Designing a nanobody against an HTH cro/C1-type protein

The target is an HTH cro/C1-type domain-containing protein from Acholeplasmataceae, and this sequence may be just one domain of it.

Target: MTILRLKEYRESLKISQRELANLLEITQAHYWKWEKGLSLPNAKQIVRLCEIFKCTPNDLFGFRGVHEVVGQMIDDAE

Starting nanobody: QVQLQESGGGLVQAGGSLRLSCAASGNTDRLIFWGWYRQAPGKERELVAGINILGITKYADSVKGRFTISRDNAKNTVYLQMNSLKPEDTAVYYCAVTKILGGSRRAYEEYWGQGTQVTVSS

Folding the sequences together gives this model.
Amino acid sequence: MTILRLKEYRESLKISQRELANLLEITQAHYWKWEKGLSLPNAKQIVRLCEIFKCTPNDLFGFRGVHEVVGQMIDDAE
Amino acid sequence: QVQLQESGGGLVQAGGSLRLSCAASGNTDRLIFWGWYRQAPGKERELVAGINILGITKYADSVKGRFTISRDNAKNTVYLQMNSLKPEDTAVYYCAVTKILGGSRRAYEEYWGQGTQVTVSS
């Protein structure tokens, strides 16, 4: 299972897990599970994360190599 | 709280190049996105190129392959290298940044420069 680039974005912004969880309207404990790979955001939460980080779902998942071979997930989501 | 100073605009012949710069000052913490937008007379403002805090770029289809956005984090400056310029690129170009405000409220604010004119003669 691919771990999302959540920690990378959060640390680059220099904000806490609590601050980001508040923006997402979830608990810090729930957000922490996403960073640890213990649970995954649903599709609506993925869209919201992409809006916040100004990226696509492919960027958020950090797909490499396989993404180039099998096409782009953002095109399928349109 | 964030001030943006654009430079590098001007008059250039078709096929030429220009490099726009946008220096950010003030409280530049928590910037997530840097964008170049343009507005030609009678048209709506459009995103030309953008770059996020992890270096992910996006471009309008009309400029792909010709324009390149880059960012120098140490100088708080974003650049737009514009090559193979066409008369259709004539517009006022605006720099904008998106700042995450933090906390429990609505999440971000945009800051805009005053714009710089780019004119491409045929």

The site is mostly helical, with the target's Y9, L13, I15, L23, I52 and F53 forming a hydrophobic patch alongside the charged E8, E19, K54 and D59. Numbering runs sequentially along each chain and follows no antibody scheme. All structures and binding effects here are computed, not measured. Each candidate is made from, and compared with, the best design so far, which is the template.

The first candidate is L54->S + R105->I, and predicted affinity falls sharply. The binder's L54, in CDR2, rests on the target's E8 and Y9, while R105 in CDR3 has no consistent partner. The mutant has no reliable docked position. Serine offers little to cover a tyrosine ring, but either mutation could be responsible.

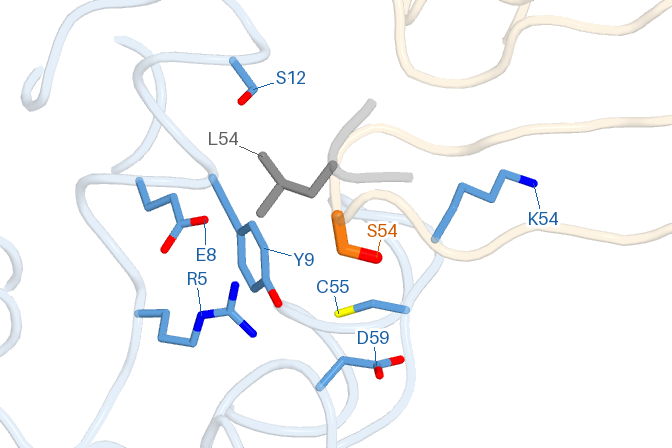
L54->S near the target's E8 and Y9, with the old side chain gray, the new one orange and target residues blue. In every panel, a dashed line is a polar contact in that particular model; the discussion ignores those that don't recur across predictions.

R30->Q + G103->A is expected to enhance affinity. In CDR1, glutamine keeps arginine's contact with the target's I15 but gives up a salt bridge to E19. In CDR3, position 103 loses its faint contact with the target's N22 and L23. Meanwhile the binder's I32, I100 and L101 gain contacts with the target's Y9, L23 and I15, respectively. This extra hydrophobic packing may outweigh the lost charge pair, though neither mutation can be credited alone. Both go into the template.

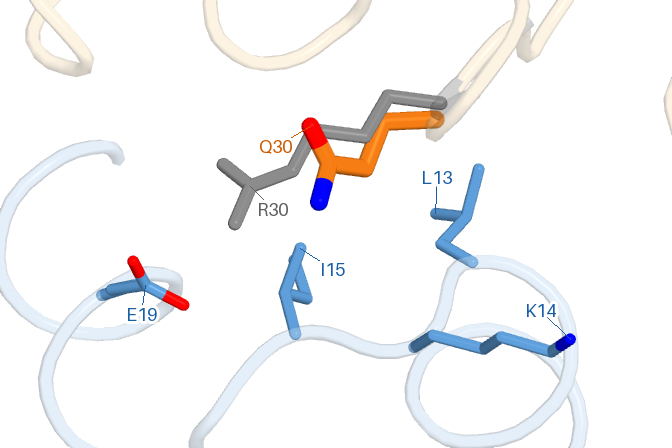
R30->Q beside the target's L13, K14, I15 and E19.

Q30->W + Y108->F scores far below the template. Tryptophan lies against the target's I15 and E19. Phenylalanine, in CDR3, touches the target's I52 and K54, but lacks the hydroxyl for tyrosine's hydrogen bonds to the backbone of E51 and I52. The binder's R106 gains a salt bridge to the target's E25, yet I32, I100 and L101 lose their respective contacts with the target's Y9, I52 and I15. The pair seems to trade central packing for contacts at the edge.

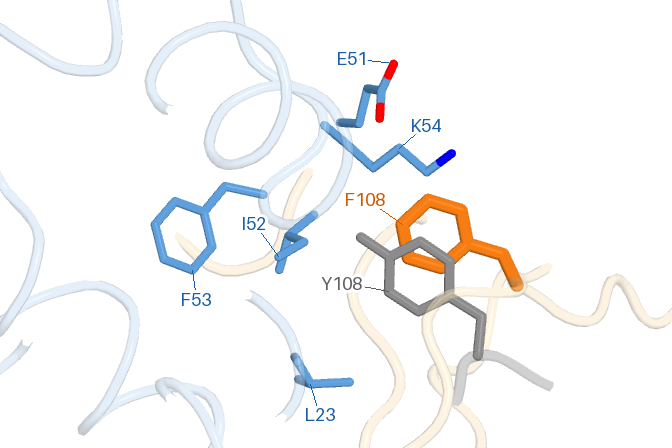
Y108->F near the target's E51, I52, F53 and K54.

With Y108->S, predicted affinity rises. Serine gives up both the hydrogen bonds and the packing on the target's I52, and the binder's L101 comes away from the target's I15. The contacts do not explain the gain, but they suggest that the tyrosine's hydrogen bonds are dispensable. S108 joins the template.

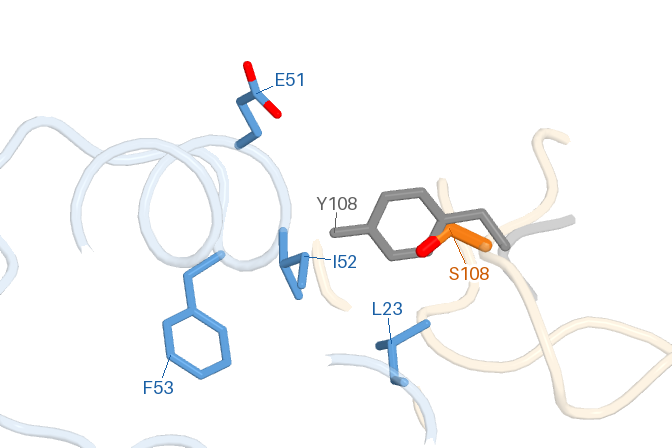
Y108->S near the target's L23, E51, I52 and F53.

F33->M is expected to reduce affinity greatly. The CDR1 phenylalanine lies against the target's K54, and with methionine no convincing complex forms. A rigid, flat ring probably supports the lysine's long hydrocarbon chain better than a flexible side chain can.

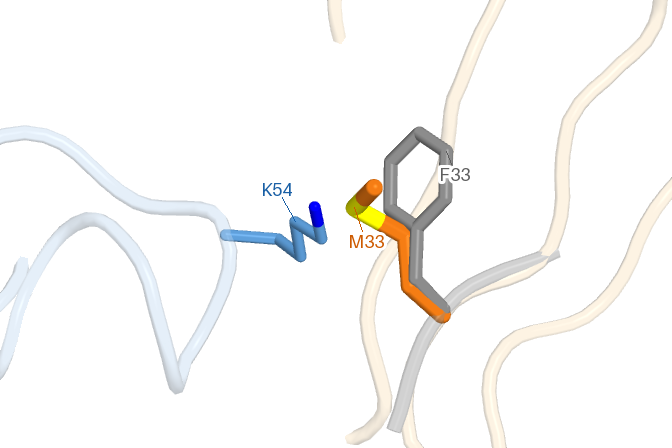
F33->M by the target's K54, with the variant laid onto the earlier design's pose.

For L54->G + T98->N, predicted affinity drops steeply. Glycine removes the side chain that covers the target's E8 and Y9, and asparagine replaces a CDR3 threonine that touches the target's K54. The docking becomes uncertain, and the two effects cannot be separated.

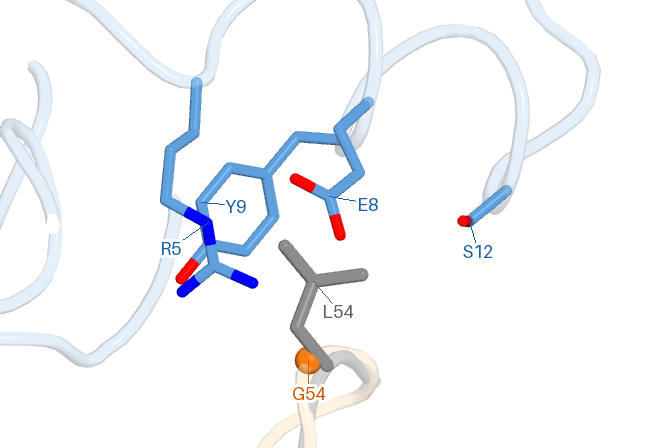
L54->G near the target's E8 and Y9, with the variant laid onto the earlier design's pose.

The CDR3 pair I100->L + A107->G scores far below the template. Isoleucine reaches the target's L13, L23, I52 and F53, whereas leucine keeps only L23 and I52, and the nanobody shifts on the target. Position 107 just grazes the target's L23 before and after. Leucine's different branching may fit the patch poorly, although glycine could also loosen the loop.

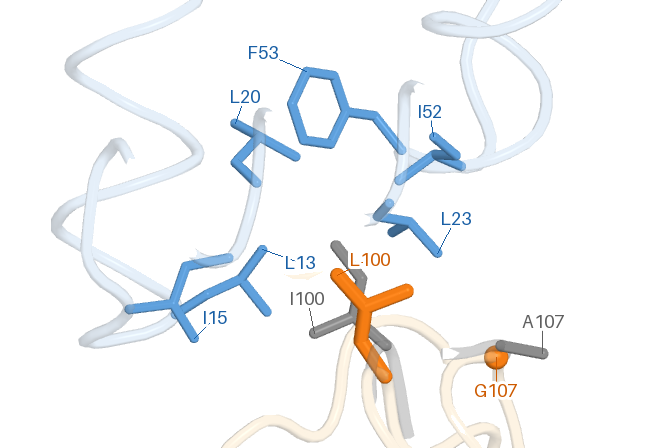
I100->L + A107->G near the target's L13, L23, I52 and F53.

I53->D + L54->W brings a large fall in predicted affinity. The binder's I53 sits on the target's Y9, S12 and L13, next to L54 on E8 and Y9, and the mutant finds no dependable binding position. Aspartate puts a charge against a largely nonpolar surface and tryptophan adds considerable bulk, so either could unseat CDR2.

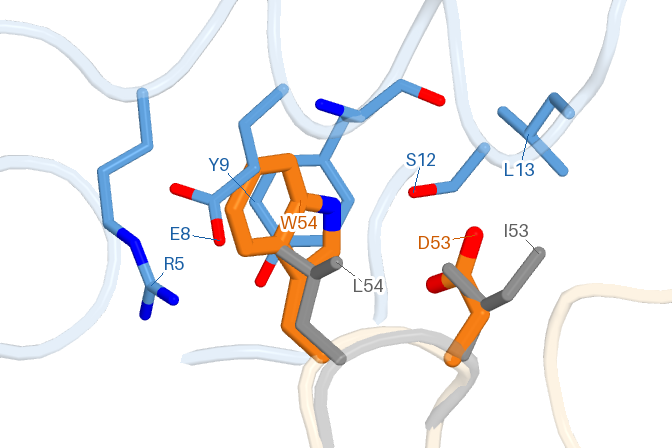
I53->D + L54->W near the target's E8, Y9, S12 and L13, with the variant laid onto the earlier design's pose.

T98->R is expected to reduce affinity severely. Threonine's contact with the target's K54 gives way to an unresolved docking. Arginine is much longer and brings a positive charge toward the lysine, so crowding and repulsion are both plausible.

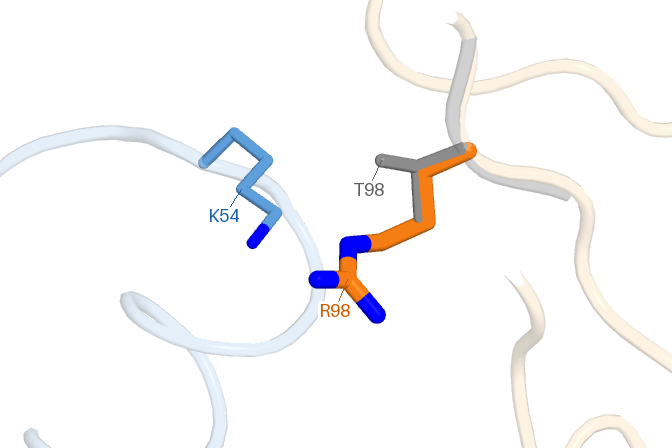
T98->R by the target's K54, with the variant laid onto the earlier design's pose.

N52->R also lands far below the template. This CDR2 asparagine hydrogen-bonds to the target's Y9 and to the backbone of F53, and arginine leaves no trustworthy complex. Those bonds probably need a short polar group at just this distance, which arginine would overshoot.

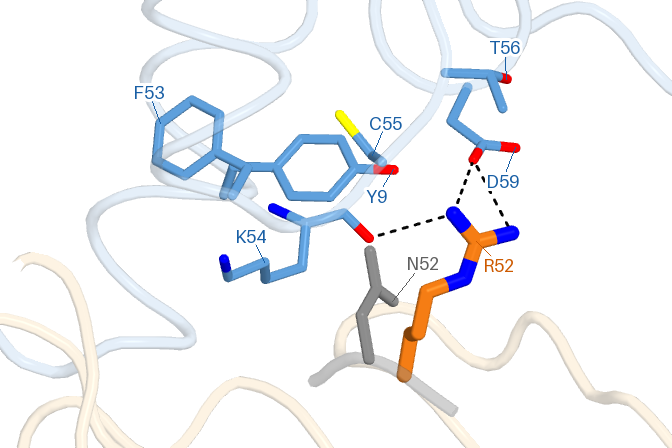
N52->R near the target's Y9, F53, K54 and D59.

With L54->I, predicted affinity falls a long way. Isoleucine touches the target's E8 and Y9 just as leucine does, so the contacts do not account for the loss. Branching closer to the backbone may disturb the CDR2 turn. Hydrophobicity alone appears insufficient here.

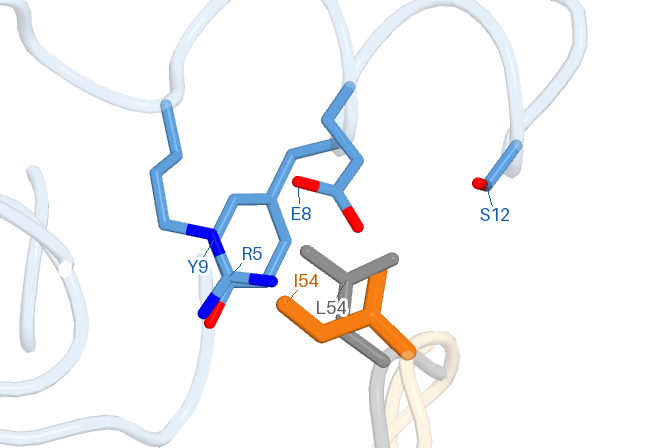
L54->I beside the target's R5, E8, Y9 and S12.

Q30->G is expected to reduce affinity substantially. Glutamine's packing on the target's I15 disappears, leaving a glancing contact with L13, and the binder's I100 loses the target's F53. A side chain here seems to help seat the neighboring CDR3 as well as CDR1.

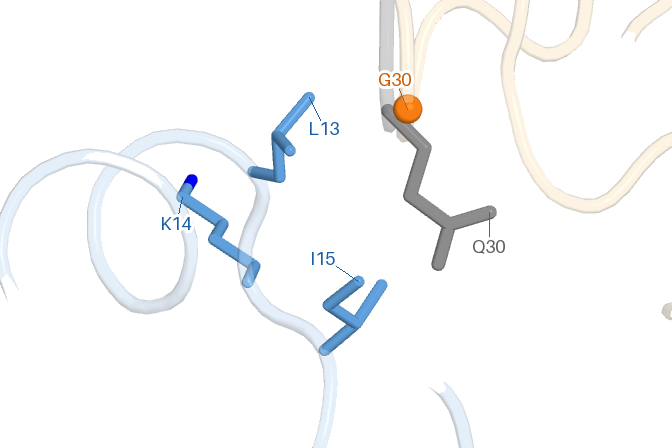
Q30->G near the target's L13, K14 and I15.

T98->I scores far below the template. Threonine touches the target's K54, while the isoleucine variant cannot be placed with confidence. Isoleucine is uncharged, so repulsion cannot be the common explanation at this position. Asparagine, arginine and isoleucine are all larger than threonine and lack its hydroxyl, suggesting a need for small size or that particular polar group.

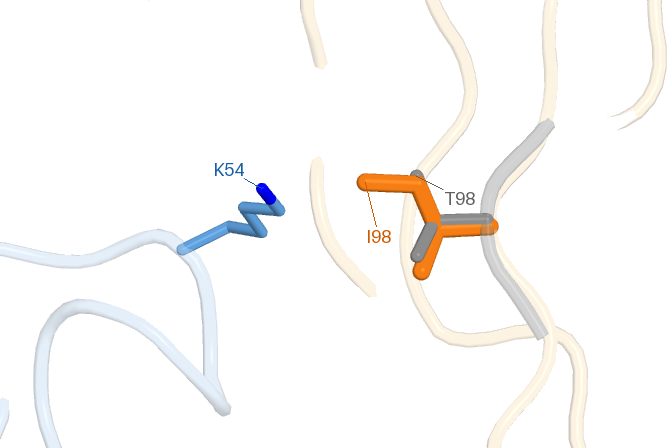
T98->I by the target's K54, with the variant laid onto the earlier design's pose.

I56->M leaves predicted affinity essentially unchanged. Both side chains rest against the target's D59, so this CDR2 position seems to tolerate some change in shape. The template keeps isoleucine.

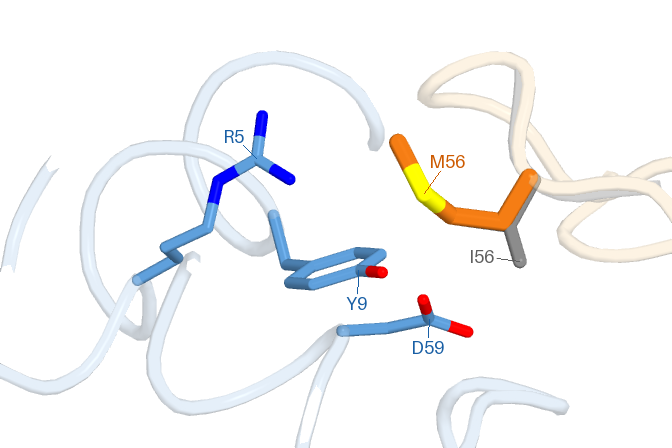
I56->M near the target's R5, Y9 and D59.

L31->A is expected to enhance affinity. Leucine and alanine both only brush the target's L13, but their CDR1 neighbors gain contacts. The binder's D29 now packs against the target's K14 and forms a salt bridge with it, and Q30 makes a backbone-to-backbone hydrogen bond with the target's L13. The smaller side chain probably lets the loop settle closer. A31 enters the template.

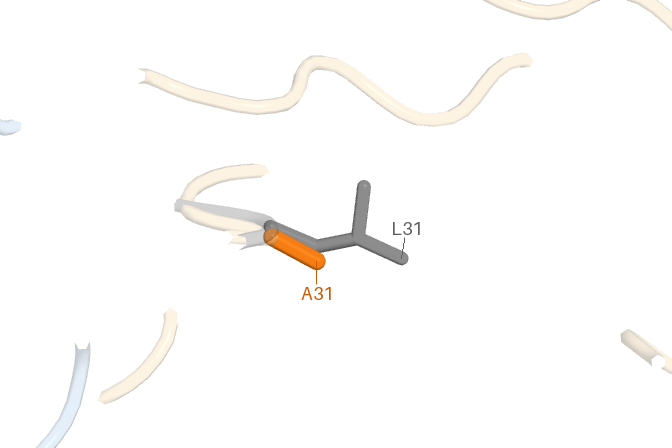
L31->A, with no target residue close enough to be drawn.

With Q30->N, predicted affinity falls. Asparagine keeps the backbone-to-backbone bond with the target's L13 and the packing on I15, but loses glutamine's additional hydrogen bonds to the backbone of L13 and K14. The binder's D29 also stops packing on the target's K14. One methylene shorter, the amide presumably cannot reach. The template keeps glutamine.

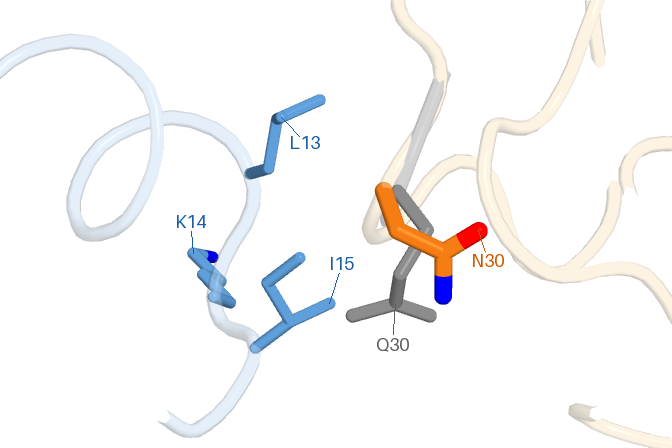
Q30->N beside the target's L13, K14 and I15.

The best design overall carries R30->Q + L31->A + G103->A + Y108->S. It scores far above the starting nanobody, and its interface is predicted with confidence.

Final nanobody: QVQLQESGGGLVQAGGSLRLSCAASGNTDQAIFWGWYRQAPGKERELVAGINILGITKYADSVKGRFTISRDNAKNTVYLQMNSLKPEDTAVYYCAVTKILGASRRASEEYWGQGTQVTVSS

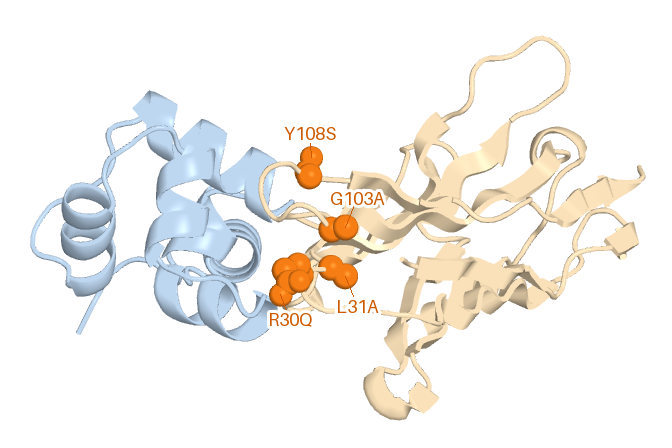
The whole final complex, with the target pale blue, the binder pale orange and side chains that differ from the start as orange spheres.

The predictions favor a binder that covers the hydrophobic patch with closely fitted aliphatic side chains. In the best design, I100 reaches the target's L13, I15, L23, I52 and F53, L101 meets I15, E19 and L23, and I32 covers Y9, L13 and F53. The binder's I53 and L54 also rest on the target's Y9, with leucine preferred at 54 even over isoleucine. The target's K54 is best served by the aromatic F33. Threonine remains favored at binder position 98, although it shows no clear contact in the final model, while position 56 accepts isoleucine or methionine.

Around that core, the models favor polar groups of the right reach. The binder's N52 bonds to the target's Y9 and the backbone of F53 and K54, and Q30 to the backbone of L13 and K14. Its D29 and R105 pair with the target's K14 and E19, respectively. Small residues are preferred at binder positions 31 and 108. The changes to avoid are shortening Q30, enlarging N52 or T98, removing the ring of F33, and reshaping the side chains on the hydrophobic patch, even by substitutions that look conservative.